Client: Which surface of the target does this minibinder cover?

Consultant: Mainly a strand near the C-terminus of the bacterial anaerobic ribonucleoside-triphosphate reductase-activating protein, together with the hydrophobic stretch and tail that follow it. Every structure and binding verdict here comes from calculation, not experiment.

Client: The target sequence is: MGLNLILTMIKFNVASINRCTETEGPHKRLCIWFQGCDIHCNECCNPDYQPFIARHIMSIDDIISVIKKSIDEFGIEGVTYSGGEPTCQQNLPSLTDEIKKLGLGIISFTGRKYEEVSDLLAGIDLVLDGAYVLEEKETKRRLLGSVNQRILCLTDRYKNDVSWFDTDKNGKSVEVNLSGKIVFNGDKI

The 64-residue starting binder is: QSENNPSIKLLAREPDRVVYESAGRIVTLRRLSPTVIRATRGDEVVEQPLEDAGGDPVVIVQFN

The predicted pose of the binder on its target:
Amino acid sequence: MGLNLILTMIKFNVASINRCTETEGPHKRLCIWFQGCDIHCNECCNPDYQPFIARHIMSIDDIISVIKKSIDEFGIEGVTYSGGEPTCQQNLPSLTDEIKKLGLGIISFTGRKYEEVSDLLAGIDLVLDGAYVLEEKETKRRLLGSVNQRILCLTDRYKNDVSWFDTDKNGKSVEVNLSGKIVFNGDKI
Amino acid sequence: QSENNPSIKLLAREPDRVVYESAGRIVTLRRLSPTVIRATRGDEVVEQPLEDAGGDPVVIVQFN
Repeated sequence: MGLNLILTMIKFNVASINRCTETEGPHKRLCIWFQGCDIHCNECCNPDYQPFIARHIMSIDDIISVIKKSIDEFGIEGVTYSGGEPTCQQNLPSLTDEIKKLGLGIISFTGRKYEEVSDLLAGIDLVLDGAYVLEEKETKRRLLGSVNQRILCLTDRYKNDVSWFDTDKNGKSVEVNLSGKIVFNGDKI
Repeated sequence: QSENNPSIKLLAREPDRVVYESAGRIVTLRRLSPTVIRATRGDEVVEQPLEDAGGDPVVIVQFN
């Protein structure tokens, strides 16, 4: 057992990583989509990420290595947690602590209210929270599906970036990866 | 991606084009050059740069 047991023993179920995106929050970001969601949402935005099946099982050290390469190659400013439900990863705070040591900002989605999961979101700078409510479709804010969902600045890091979410100023966009597989992220519609 | 709000669906992948559906609208992507993609949705046409993101060709599609 090495000195970095936490970094090698704690595992995350990762559905996908985009190493540099501009459509999952302000600035250049690395986005992690975690696999698994226990929220019984009738209108899940990412239904393929709901099942608790093994995808890419990654240690903190594995994830940090990918993030460091993205810093070097692209100059990313931060990381976005998305996917299924990031708060289903019980060790999320340990990953957050290691990412913060790199000087990066962290944004997280959650289908829960922030107040219900604040311990799991410790260290996060901005959260997009709330369940999707079909009847209340969002039309003015990027990345959000319904008007009940909130953008909460938990630290000062992104307080001047909230306008990035204003669709009147930035418009909605979809990022398309045209590699061997076709992958979509960013805004819907 | 709600059940009542259409998710993005890949409809076709051909050597000369990619077609997908987003929010009930069909989008066609065609490569015009090594660095330019044309995106079409109905009568709307935009041309966007094809960029390298970590070795992957990526385009950001935005209609008005």

The first candidate is I8L. What does it change?

Consultant: Ile8, in the binder's first strand, rests against target Val174 and Phe184. The mutation outperforms the start in silico and becomes the reference, the design to beat. Leu8 keeps only Phe184, and binder Leu10, Ala23 and Ile37 lose contacts, but Tyr20 and Ser22 now engage target Ile189. Leucine's different branching may help the target's tail settle.

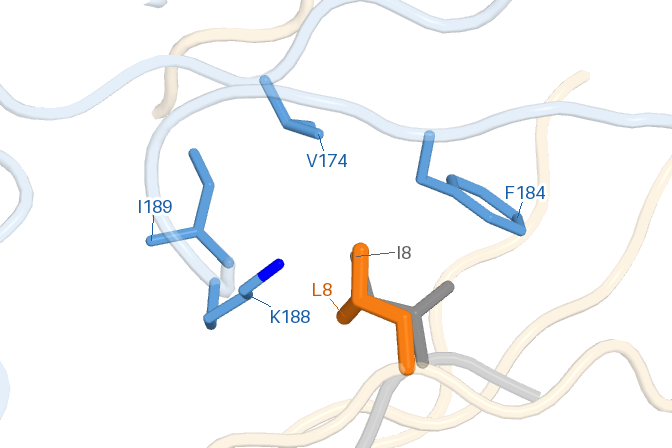
I8L near target Val174, Phe184 and Ile189, with the old side chain gray, the new one orange and target residues blue. Throughout, dashed lines are the polar contacts of just the one model drawn; a bond that most other predictions lack is treated as absent in the text.

Client: What about R13A?

Consultant: Binder Arg13 hydrogen-bonds to the backbone of target Leu178 and Gly180 and leans on Ile182. The mutation is predicted to be neutral, so the reference stands. Alanine only grazes Ile182, and binder Val58 loses target Glu175. Perhaps water replaces the arginine's hydrogen bonds at little cost.

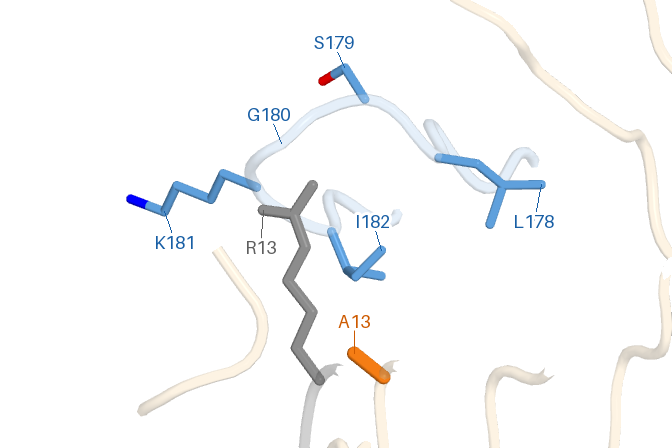
R13A beside target Leu178, Gly180 and Ile182.

Client: And V58A?

Consultant: Val58 sits in the binder's seventh strand, which pairs with the target's strand, and contacts target Glu175 and Asn177. Predicted binding is far weaker, and no reliable complex emerges. Valine favors strand geometry and covers its neighbors across the pair, so alanine probably sacrifices both shape and packing.

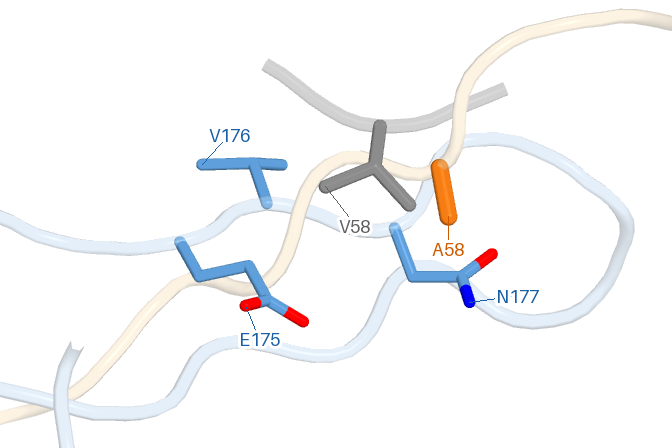
V58A laid onto the reference pose, with target Glu175, Val176 and Asn177.

Client: How does S22Q/I60N fare?

Consultant: Ser22, in the binder's second strand, hydrogen-bonds to the backbone of target Lys188 and touches Ile189. Ile60, in the pairing strand, lies against target Thr23 and Glu175. The pair is strongly disfavored by the calculation, leaving no trustworthy contacts to read. Polar asparagine may suit the strand poorly, but neither mutation is tested alone.

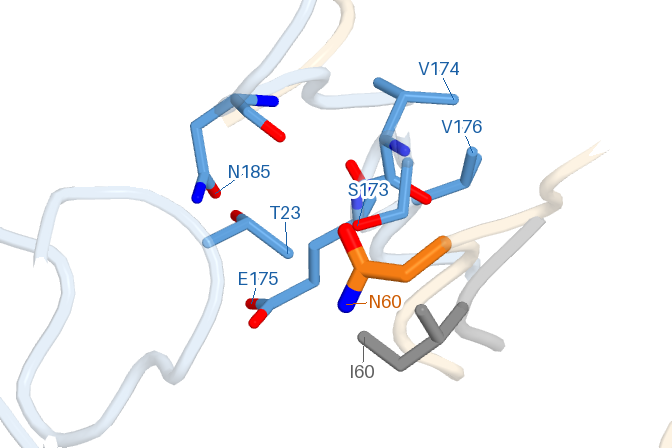
I60N laid onto the reference pose, with target Thr23, Ser173 and Glu175.

Client: What happens with V61Y?

Consultant: Binder Val61 meets target Val174 through both a backbone hydrogen bond and packing. This candidate is much less likely to bind, by the model, which cannot place it with any certainty. A tyrosine ring may be too bulky where the two backbones must approach closely.

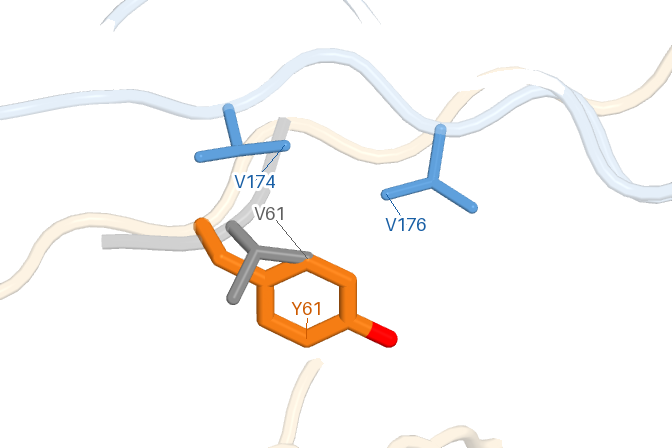
V61Y next to target Val174 and Val176.

Client: What does L29P/I37V do?

Consultant: Leu29, in the binder's third strand, presses on target Val176, while Ile37, in the fourth, only skims target Leu178. The candidate underperforms badly in silico, with no dependable bound arrangement. Proline lacks the backbone NH used in sheet hydrogen bonds, making it the likelier cause, though the two effects are not separated.

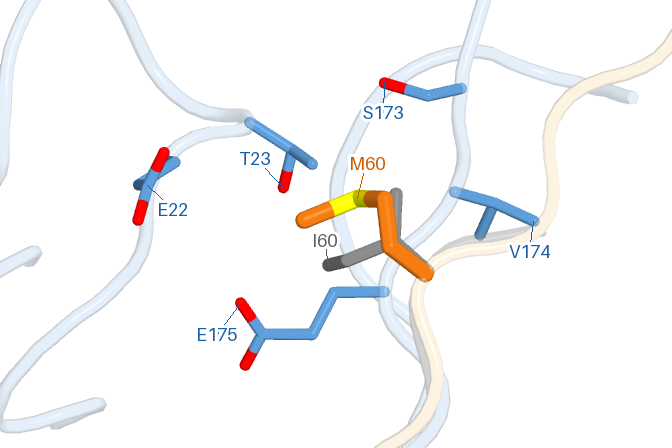
L29P/I37V with target Val176 and Leu178.

Client: And the candidate I60M, which comes just before that pair?

Consultant: Binder Ile60 contacts target Thr23 and Glu175. The mutation is predicted to be deleterious. Methionine keeps Thr23 but trades Glu175 for Ser173. Like asparagine, it lacks isoleucine's beta-branching, which may help hold this strand extended.

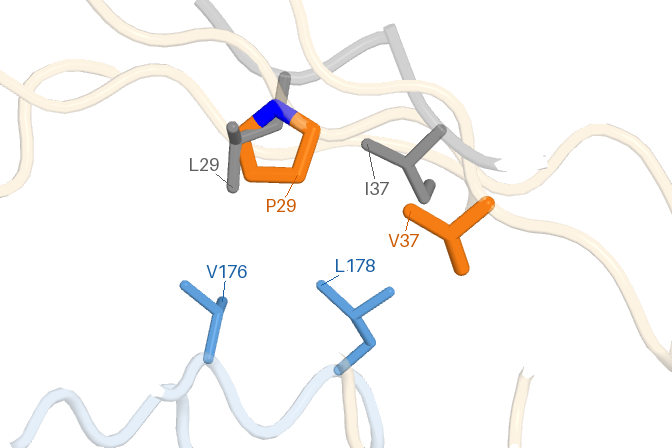
I60M among target Thr23, Ser173 and Glu175.

Client: How about P6S/S22Q?

Consultant: Pro6, in the binder's opening loop, sits against target Cys45 and Lys188, while binder Ser22 holds the target's tail. Predicted binding is weaker, and the pose shifts. Ser6 merely brushes target Cys44 and Cys45, and Gln22 makes only glancing contacts. Binder Tyr20 releases target Ile189 and binder Val59 loses its packing with Val176, although binder Gln62 gains a hydrogen bond to Gly171. Both candidates containing Gln22 lose ground, hinting that a small residue fits better, but each carries another mutation.

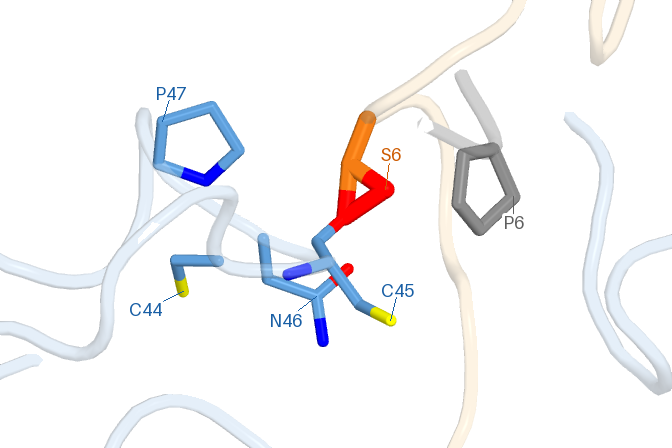
P6S with the old binder laid onto the new pose, near target Cys44, Cys45 and Pro47.

Client: What is the prediction for R41K?

Consultant: Arg41, in the binder's fourth strand, has only marginal contact with target Ile189. Lysine is strongly disfavored by the calculation, and no convincing complex forms. The charge is preserved, and so faint a contact does not explain so large a loss.

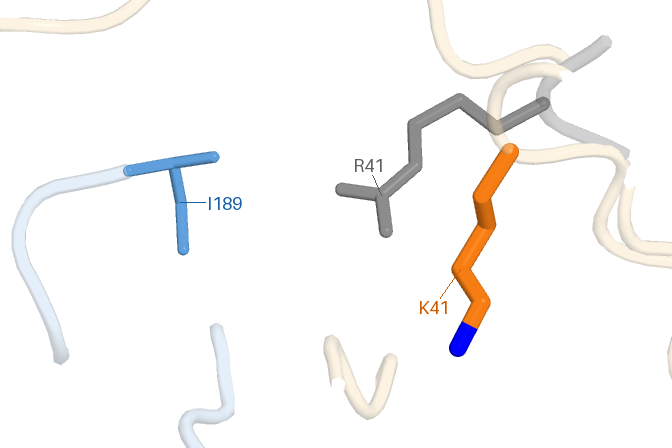
R41K near target Ile189.

Client: And for Y20L?

Consultant: Tyr20, in the binder's second strand, lies against target Phe184 and Ile189 and hydrogen-bonds to the latter's backbone. The candidate underperforms in silico. Leucine retains only Phe184, and binder Ile60 loses target Thr23. Binder Leu8, Ile37 and Arg41 pick up target Val174, Leu178 and Ile189 respectively, but apparently cannot replace a ring and hydroxyl that supply packing and a hydrogen bond together.

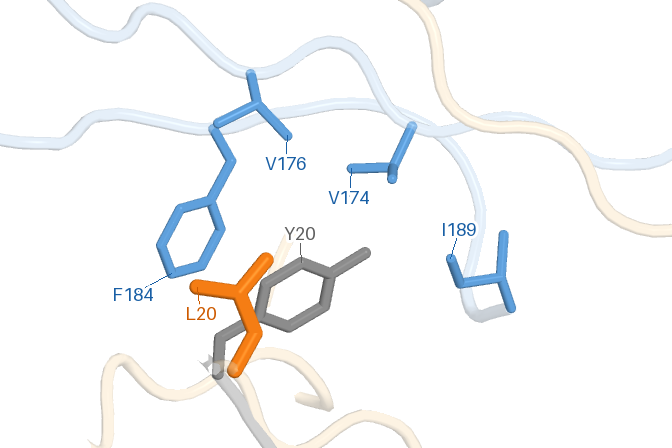
Y20L with target Val174, Val176, Phe184 and Ile189.

Client: What comes of F63W?

Consultant: Phe63, in the binder's closing loop, lightly touches target Lys172 and Ile189. Predicted binding is much weaker, and the binder's placement becomes uncertain. Those light contacts offer no clear explanation, though the larger ring might disturb the end of the pairing strand.

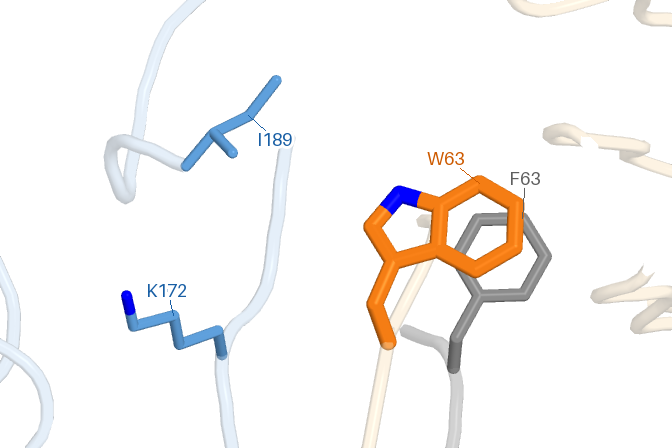
F63W beside target Lys172 and Ile189.

Client: How does S7G/R31I compare?

Consultant: Binder Ser7, in the opening loop, just reaches target Cys45, and Arg31, in the third strand, has no consistent target partner. The pair is predicted to be beneficial and joins I8L in the reference. Gly7 grazes target Cys45 and Lys188, and Ile31 grazes Leu178, too little to explain the gain. Glycine might relax the loop, or isoleucine might steady the sheet, but neither can be credited alone.

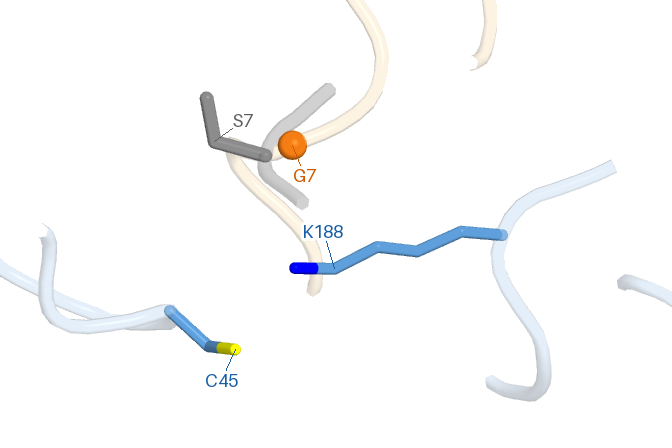
S7G near target Cys45 and Lys188.

Client: What about P6N/V59F?

Consultant: In this reference, binder Pro6 contacts target Cys45 and Asn46, while binder Val59 nestles against target Val176 and pairs with its backbone. The candidate is less likely to bind, by the model. Yet Asn6 hydrogen-bonds to the backbone of target Cys45, Gly186 and Asp187 and touches Phe184 and Asn185, while Phe59 keeps Val176 and adds Leu178. Lost loop rigidity or crowding at the strand may outweigh the extra contacts.

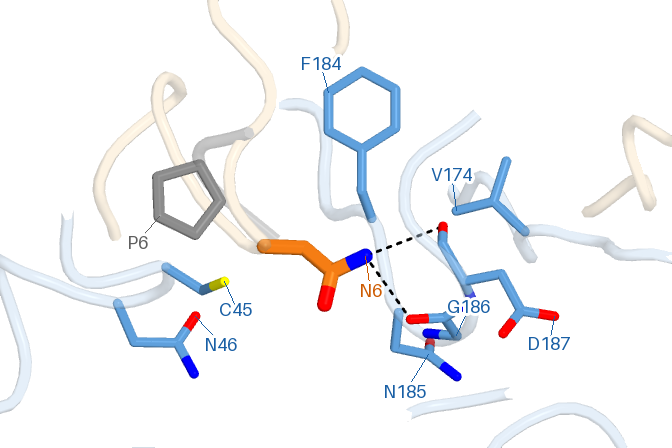
P6N with target Cys45, Asn46 and Phe184 through Asp187.

Client: And L8S/D56Q?

Consultant: Binder Leu8 now rests on target Phe184 and Lys188. Asp56, in the pairing strand, hydrogen-bonds to target Asn177 and contacts Ser179. The pair is disfavored by the calculation. Ser8 keeps only Phe184, and Gln56 touches the same neighbors without the hydrogen bond. Reduced hydrophobic cover, the missing bond or both could be responsible.

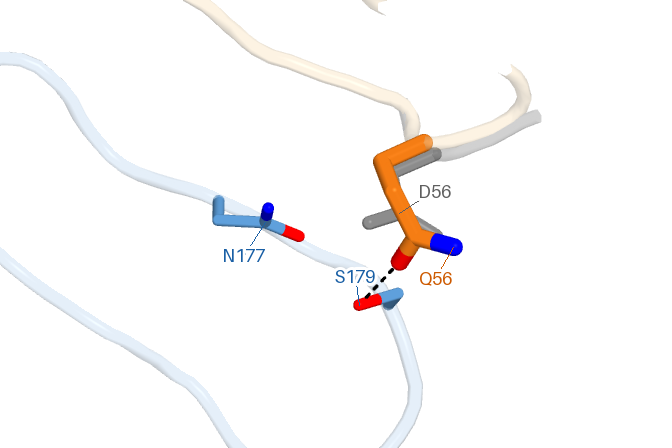
D56Q beside target Asn177 and Ser179.

Client: What does A53R do?

Consultant: Ala53, in the binder's sixth strand, makes no lasting contact with the target. Predicted binding is stronger, and this candidate becomes the reference. Arg53 forms salt bridges with target Glu22 and Glu175, hydrogen-bonds to the backbone of Cys20 and lies against Cys20 and Phe74. A long, positive side chain seems well matched to this acidic patch, even though binder Glu51 now sits near the like-charged target Glu22.

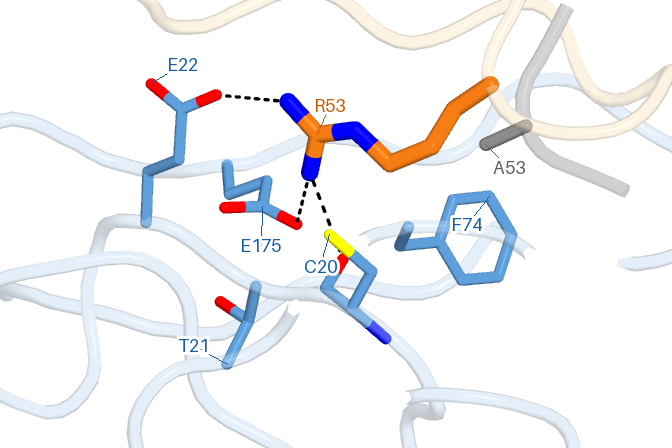
A53R among target Cys20, Glu22, Phe74 and Glu175.

Client: Which design is best overall?

Consultant: The one carrying S7G/I8L/R31I/A53R, which far outperforms the start in silico and has a confidently predicted interface. Its sequence is: QSENNPGLKLLAREPDRVVYESAGRIVTLRILSPTVIRATRGDEVVEQPLEDRGGDPVVIVQFN

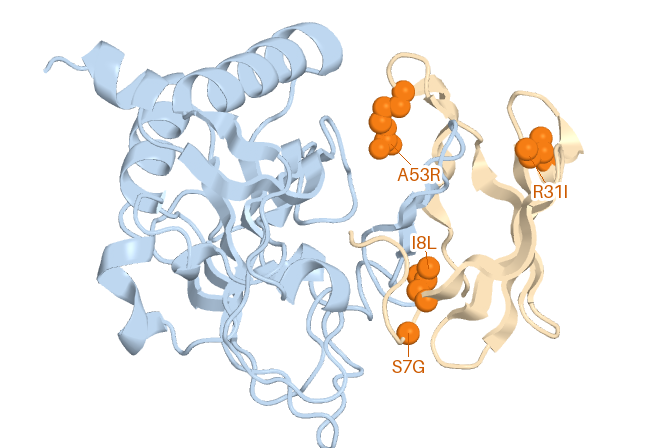
The whole final complex, with the target pale blue, the binder pale orange and the side chains that differ from the start as orange spheres.

Client: So what does this target want from a binder?

Consultant: The predictions favor a strand that pairs with target Val174, Val176 and Leu178 through the backbones of binder Val61, Val59 and Pro57. Beta-branched hydrophobic residues suit binder positions 58 to 61, with Asp56 bonding to target Asn177. Alongside, binder Leu8, Leu10 and Leu29 cover target Phe184, Ile182 and Val176, while binder Tyr20 and Ser22 offer hydrogen bonds to the target's tail. Arginine at binder position 53 complements the acidic patch, and Gly7 with Ile31 is favored as a pair.

Binder Arg13 appears dispensable. The predictions argue against shrinking Val58, enlarging Val61 or Phe63, and swapping Ile60 for methionine, Tyr20 for leucine or even Arg41 for lysine. Less certainly, since these mutations come in pairs, they disfavor proline at binder position 29, serine at 8 and the replacements tried for Pro6, Ser22, Asp56 and Val59.